# Mutating a minibinder against a Pseudomonas I78 family protein

The target is a Pseudomonas protein of the peptidase inhibitor I78 family, possibly a single domain of it. The site combines one face of a helix with nearby strands and loops, and the binder is a helical protein of 81 residues.

Target sequence: MDRLTDEQVIDDFQHIIGQKYSQAILHEVQQESGRPVRAGHYGTTDYCPERINLEMDDQDAITGITFG

Starting binder: MSEEIERAFYELALEFAREAERSGKVDLKEKDDAVNAFQDYAVYSEVFPEIRRKNPNLSFSKALQAARAVMIRVLEERAAQ

The predicted pose of the binder on its target:
Amino acid sequence: MDRLTDEQVIDDFQHIIGQKYSQAILHEVQQESGRPVRAGHYGTTDYCPERINLEMDDQDAITGITFG
Amino acid sequence: MSEEIERAFYELALEFAREAERSGKVDLKEKDDAVNAFQDYAVYSEVFPEIRRKNPNLSFSKALQAARAVMIRVLEERAAQ
């Protein structure tokens, strides 16, 4: 199966926003989307349009899903 | 940071660096890119969740900081050779 689009990822995974990050969530998003997933904040020097970024706060709660 | 955490990330960073040199997929001279790539490698590894499980007060952000600091040290050591 081909990888999910950005919109499909949001549709399928918006429910994780507010949940505490775990590696199980990381693997689920990666496996279901077919796309690379990065958790946490990184520098902006390695833009990757295929990548799904899981943003988190200081309490390990997922606060957003972004792309690039 | 505990010596156990540092040692685990250090061994993983050495593994990553050897693989990067063999594959050519990551240029270790591009330090910012190499540190970002190692961070991804670590987060997907079994090491990252194991360290956090053993150290429940260690936040994801602090674990990332530790992993990144270790990779910077490894890159500095390799540049000095």

On the target, the helix presents Q23, L26, H27 and Q30. Strands supply V37 to A39, M56, D57 and D60, while loops supply Y21, G40 to T45, D58 and Q59. All structures here are computed, and the binding effects are predicted from them rather than measured. Each round mutates the working design, the best binder so far, and is judged against it.

## Round 1: Y44E

Y44, in the binder's second helix, lies against target L26, H27 and Q30 and hydrogen-bonds to the V37 backbone. When you put Y44E into the binder, predicted affinity falls sharply. No reliable pose emerges, probably because a short, charged glutamate cannot replace a ring covering a partly hydrophobic surface.

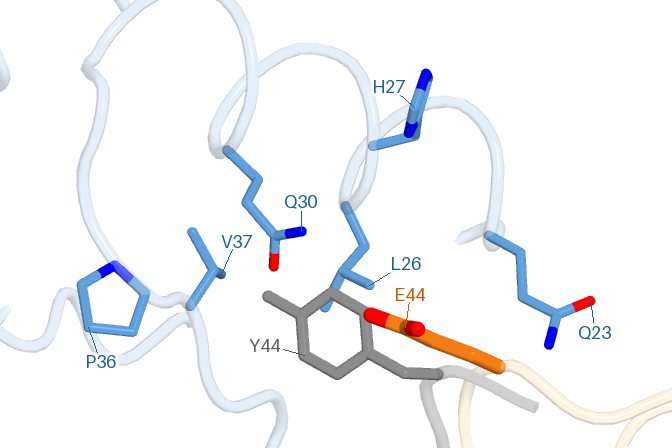
Y44E near target L26, H27, Q30 and V37, with the old side chain gray, the new one orange and target residues blue. The close-ups each come from a single predicted structure, whose polar contacts are dashed; a bond that most other predictions lack is treated as absent in the text.

## Round 2: F60I

F60, in the binder's fourth helix, nestles among target Y21, A39, G40 and M56, and its backbone bonds to target D60. The predicted call on F60I is reduced binding. The docking becomes uncertain. Isoleucine is still hydrophobic, so the patch likely needs phenylalanine's particular size and shape.

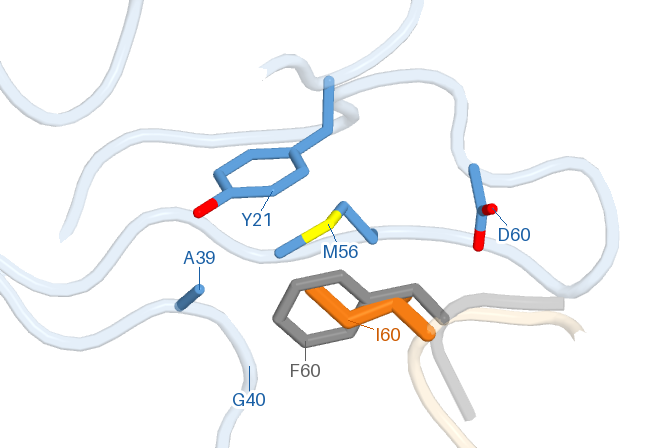
F60I with target Y21, A39, G40, M56 and D60.

## Round 3: D40Q

Binder D40, in the second helix, forms a salt bridge with target R38. The model says D40Q weakens the interface. It cannot place this variant with confidence, and losing the charge opposite the arginine is a plausible cause.

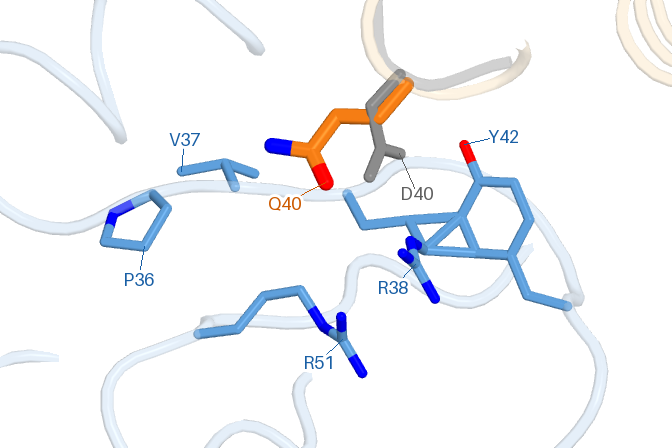
D40Q, overlaid on the earlier pose, near target R38 and Y42.

## Round 4: R68M

R68, in the binder's fourth helix, has no persistent target contact at this stage. With R68M in place, predicted affinity drops. The pose is unresolved, and the contacts do not explain why.

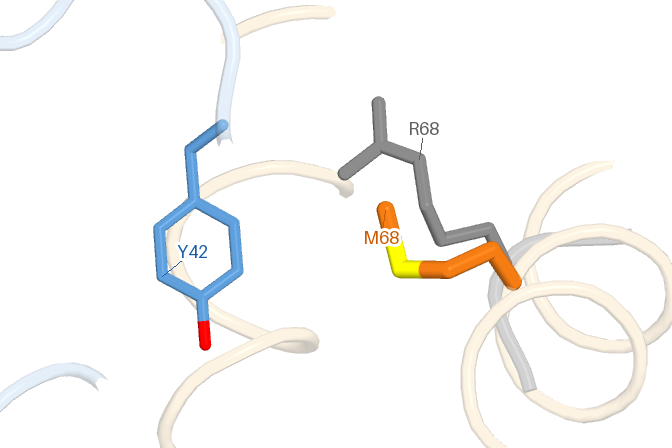
R68M, overlaid on the earlier pose, beside target Y42.

## Round 5: P49K

P49, in the binder's third helix, rests on target Q23. For P49K, the prediction is weaker binding. No convincing complex forms. Proline may offer both a compact contact and a backbone restraint that flexible lysine lacks.

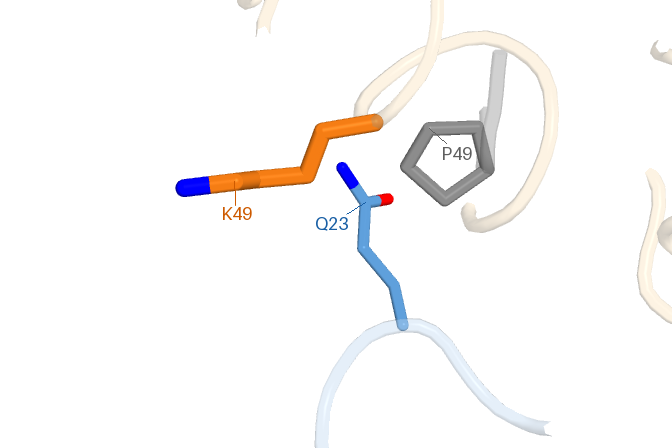
P49K next to target Q23.

## Round 6: K31E/L64M

Binder K31, in the second helix, makes no regular target contact, while L64, in the fourth, grazes target A39 and G40. The model says K31E/L64M strengthens the interface, and the pair enters the working design.

E31 still has no steady partner, and M64 only brushes target A39 and H41. The gains lie elsewhere: binder N36 and D40 now lean on target Y42, and N36 bonds to the target's T44 backbone. The binder may be seated a little differently, but neither mutation can be credited alone.

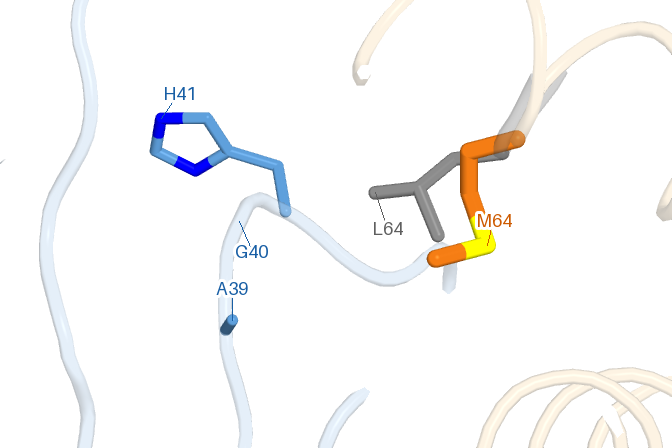
L64M with target A39, G40 and H41.

## Round 7: Y44M/F60Y

Binder Y44 still covers target L26, H27 and Q30, and F60 sits against target Y21, A39 and M56. Put in Y44M/F60Y and predicted affinity falls steeply. There is no trustworthy pose. Methionine gives up a ring and a hydroxyl, while tyrosine brings a hydroxyl to a largely nonpolar patch; either or both could be responsible.

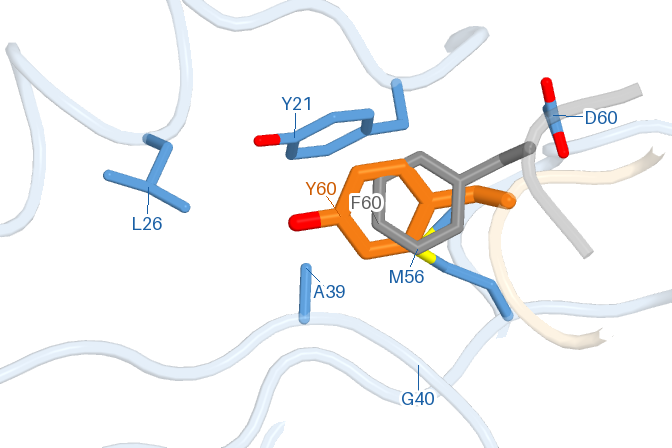
F60Y among target Y21, L26, A39 and M56.

## Round 8: Q39F

Q39, in the binder's second helix, lies against target Y42. The computed verdict on Q39F is much weaker binding. The model finds no settled arrangement. A ring might seem a natural partner for tyrosine, but this spot probably favors a polar amide.

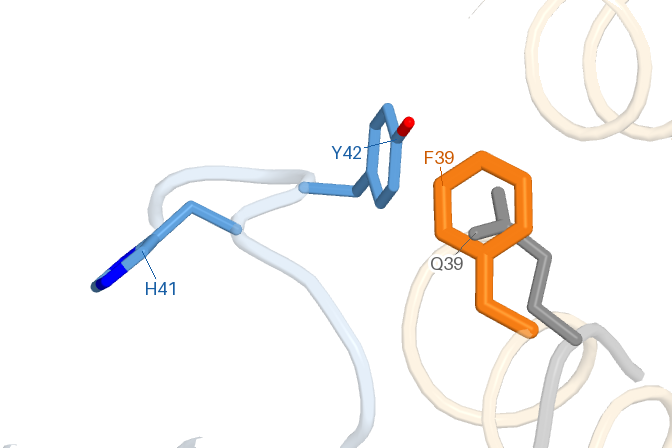
Q39F beside target H41 and Y42.

## Round 9: D40N/P49I

Binder D40 now pairs with target R38 and also packs against and hydrogen-bonds to Y42, while binder P49 rests on target Q23. The model has D40N/P49I weakening the interface severely. Again the docking is unreliable. Each position has already fared badly with another substitution, so losing the charge and losing the proline may both contribute.

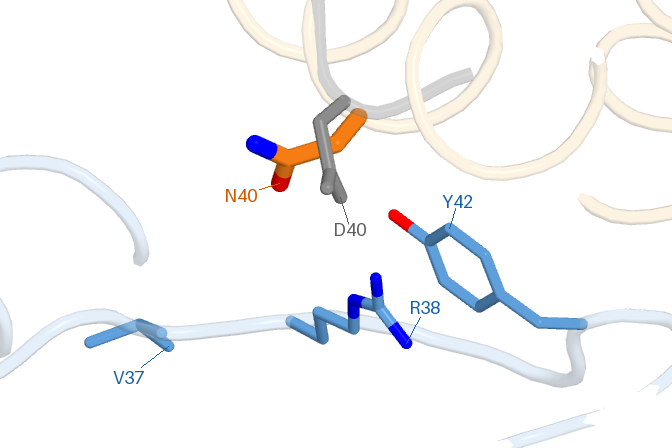
D40N, overlaid on the earlier pose, near target V37, R38 and Y42.

## Round 10: R52I

R52, in the binder's third helix, makes a salt bridge with target D60. When you introduce R52I, predicted affinity rises substantially, and the mutation joins the working design.

I52 has no lasting target contact, but binder S61 gains a hydrogen bond to the target's D57 backbone. Perhaps removing the long arginine lets the start of the fourth helix settle closer. An exposed salt bridge can be worth little once the costs of shedding water and immobilizing the side chain are paid.

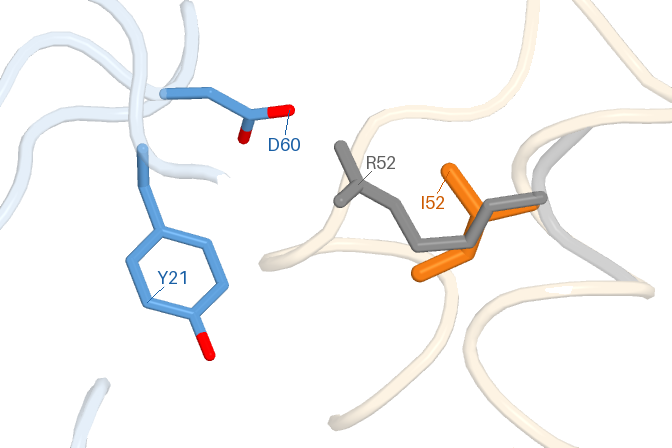
R52I with target Y21 and D60.

## Round 11: Q39M

In the current working design, binder Q39 hydrogen-bonds to the backbone of target A39 and H41 while packing on Y42. The predicted call on Q39M is a large loss of binding.

Methionine keeps the Y42 contact but not those bonds. Binder N36 trades its bonds to the target's G43 and T44 backbone for one to the T44 side chain, and binder V43 leaves target L26. New contacts from binder Y44 and M64 do not compensate. The amide appears to hold this loop in register.

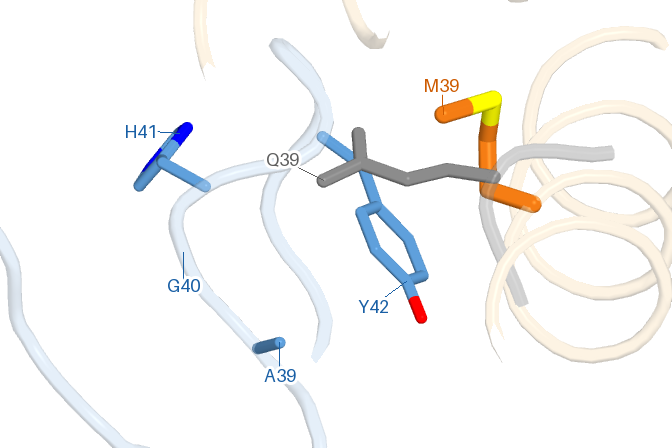
Q39M against target A39, G40, H41 and Y42.

## Round 12: V43F

Binder V43, in the second helix, touches target L26 and bonds through its backbone to Q23. According to the model, V43F greatly weakens the interface. The variant has no well-defined pose, suggesting that the ring is too bulky for valine's space.

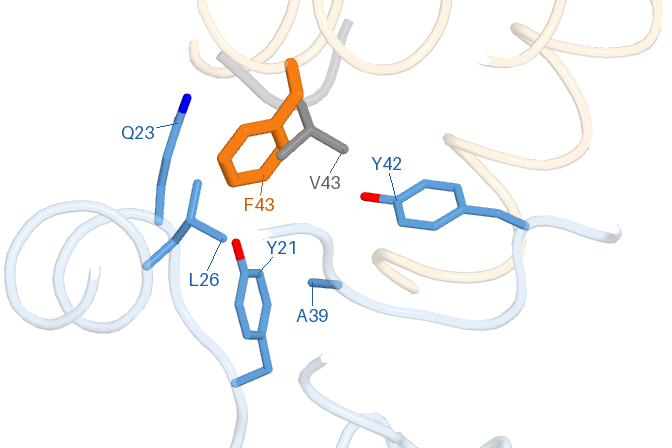
V43F among target Y21, Q23, L26, A39 and Y42.

## Round 13: S59K

S59, in the loop before the binder's fourth helix, only skims target D58 and D60. Put S59K into the binder and predicted affinity drops markedly.

Lysine lies along target Q59 and D60 but forms no salt bridge, despite the nearby acids. Binder N36, Q39 and D40 lose hydrogen bonds to target T44, H41 and Y42, respectively. Accommodating the long side chain may shift the whole binder.

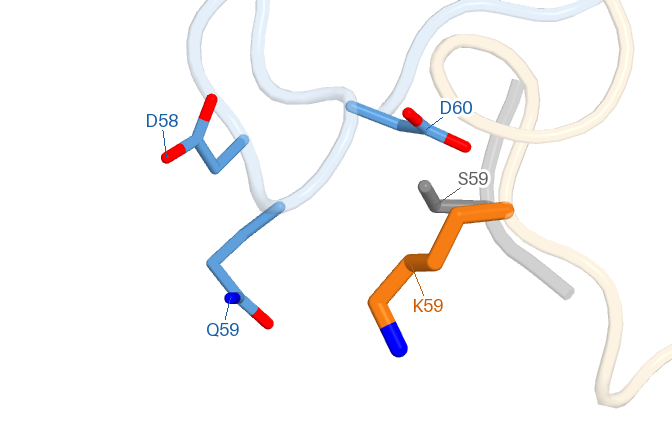
S59K beside target D58, Q59 and D60.

## Round 14: S59N

The same lightly touching binder serine now becomes asparagine. The prediction for S59N is reduced binding. Yet N59 bonds to the target's D58 backbone and packs on D60, and binder S61 gains contact with target D58. These added contacts do not account for the loss.

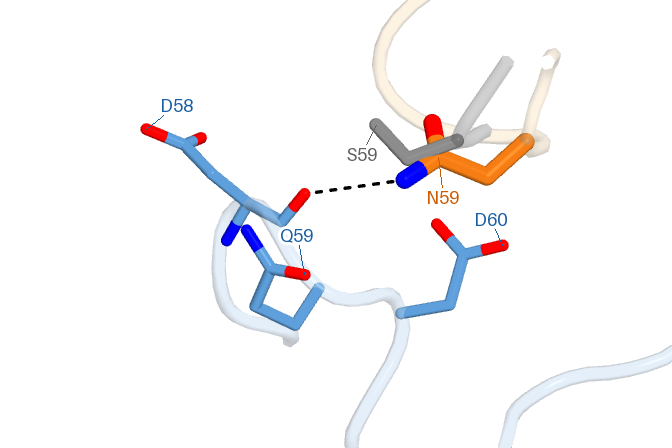
S59N with target D58, Q59 and D60.

## Round 15: S59T

S59T adds a methyl group to that serine at the edge of target D58 and D60. The model says it strengthens the interface, so it is carried forward.

T59 packs on target D60, with no contact changes elsewhere. Lysine and asparagine also reach D60, so that contact alone is not the explanation. Threonine probably succeeds by staying small and keeping a hydroxyl, which is well suited to capping the helix that follows.

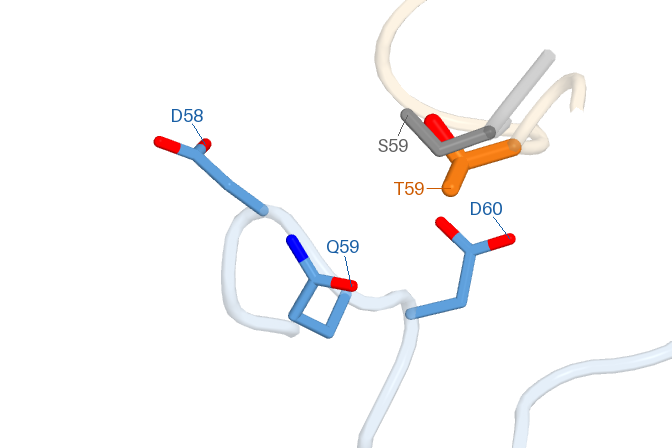
S59T next to target D58, Q59 and D60.

## Round 16: Q39L

Binder Q39 still bonds to the target's A39 and H41 backbone and lies against Y42. With Q39L, predicted affinity falls a long way.

Leucine retains only the Y42 packing, and binder V43 again loses target L26. Binder S61 gains a bond to target H41, and M64 packs on target G40 and H41, without rescuing the result. Phenylalanine, methionine and leucine all lack glutamine's amide, which is likely what matters here.

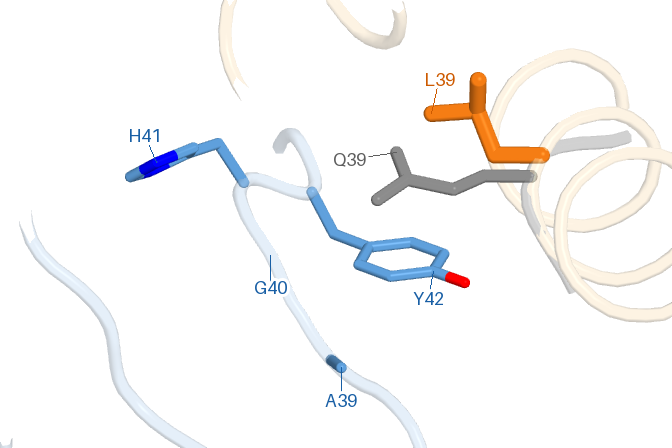
Q39L against target A39, G40, H41 and Y42.

## Round 17: R68S

By now, binder R68 packs against target Y42. The computed call on R68S is far weaker binding. No dependable pose remains. Serine is too short to reach the ring, but long methionine also fared poorly earlier, so arginine's charged tip may matter as well as its length.

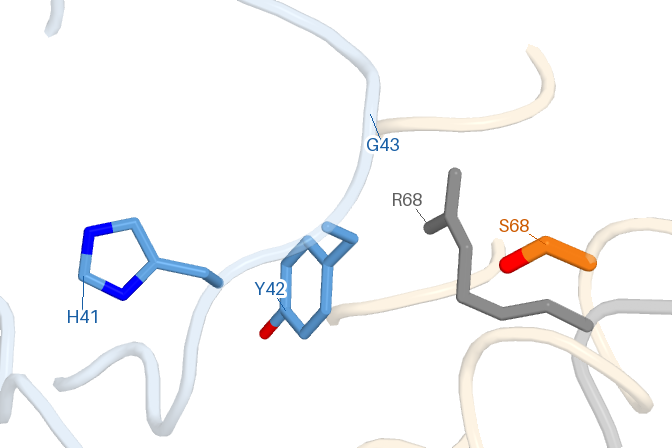
R68S near target H41, Y42 and G43.

## Round 18: N36D/D40E

In the binder's second helix, N36 touches target Y42 and bonds to the G43 and T44 backbone, while D40 engages target R38 and Y42. The model says N36D/D40E weakens the interface considerably.

D36 keeps its backbone bonds and adds contacts with target G43 and T44. E40 keeps the salt bridge but loses the hydrogen bond to target Y42. Binder Q39 loses its bonds to the target backbone, and V43 separates from target L26. The added charge or the longer acid may displace the helix; this round cannot separate them.

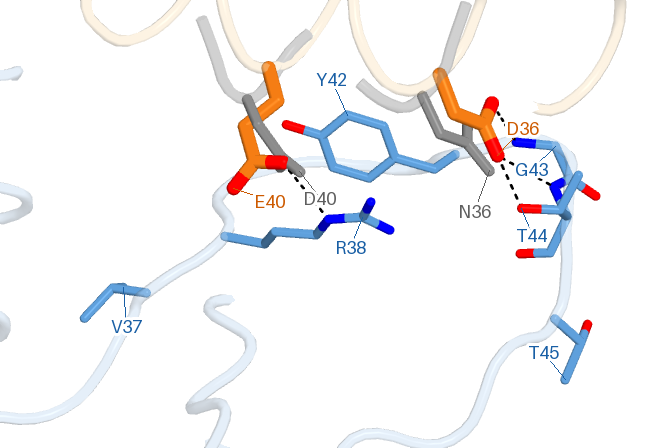
N36D/D40E with target R38, Y42, G43 and T44.

## The final design

The best design carries K31E/R52I/S59T/L64M. It has a confidently modelled interface and is predicted to bind far better than the starting binder.

Final binder: MSEEIERAFYELALEFAREAERSGKVDLKEEDDAVNAFQDYAVYSEVFPEIIRKNPNLTFSKAMQAARAVMIRVLEERAAQ

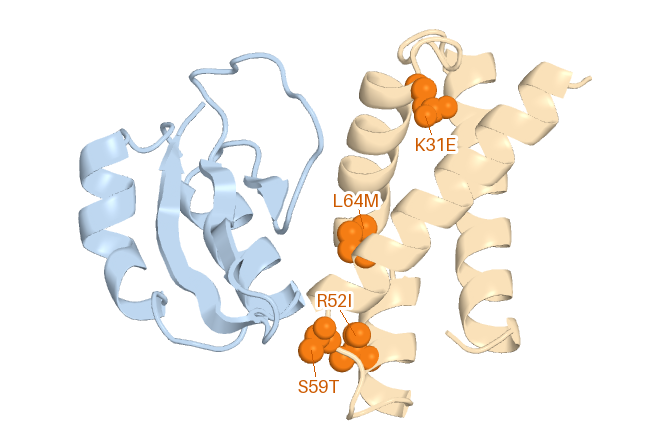
The final complex, with the target pale blue, the binder pale orange and the side chains that differ from the start as orange spheres.

## What this target wants

The predictions favor two aromatic anchors on the binder: Y44 against target L26 and H27, and F60 against target Y21, A39 and M56. Compact V43 and P49 suit the surface around target Q23 and L26.

Around target Y42, they favor precise polar chemistry: binder Q39 bonding to the target backbone, D40 pairing with target R38, and R68 lying against the ring. Binder N36 also grips this loop, though it is never mutated alone. Near target D60, the preference is for a small hydroxyl side chain at binder position 59, ideally threonine, and isoleucine over arginine at 52, with binder S61 bonding to target D57 and D60.

The predictions argue against replacing either anchor, putting hydrophobic residues at binder position 39, neutralizing 40, or placing large side chains at 43 or 59. An extra contact or salt bridge is no guarantee of improvement, and the modelled gains here all come from peripheral mutations that leave the central residues in place.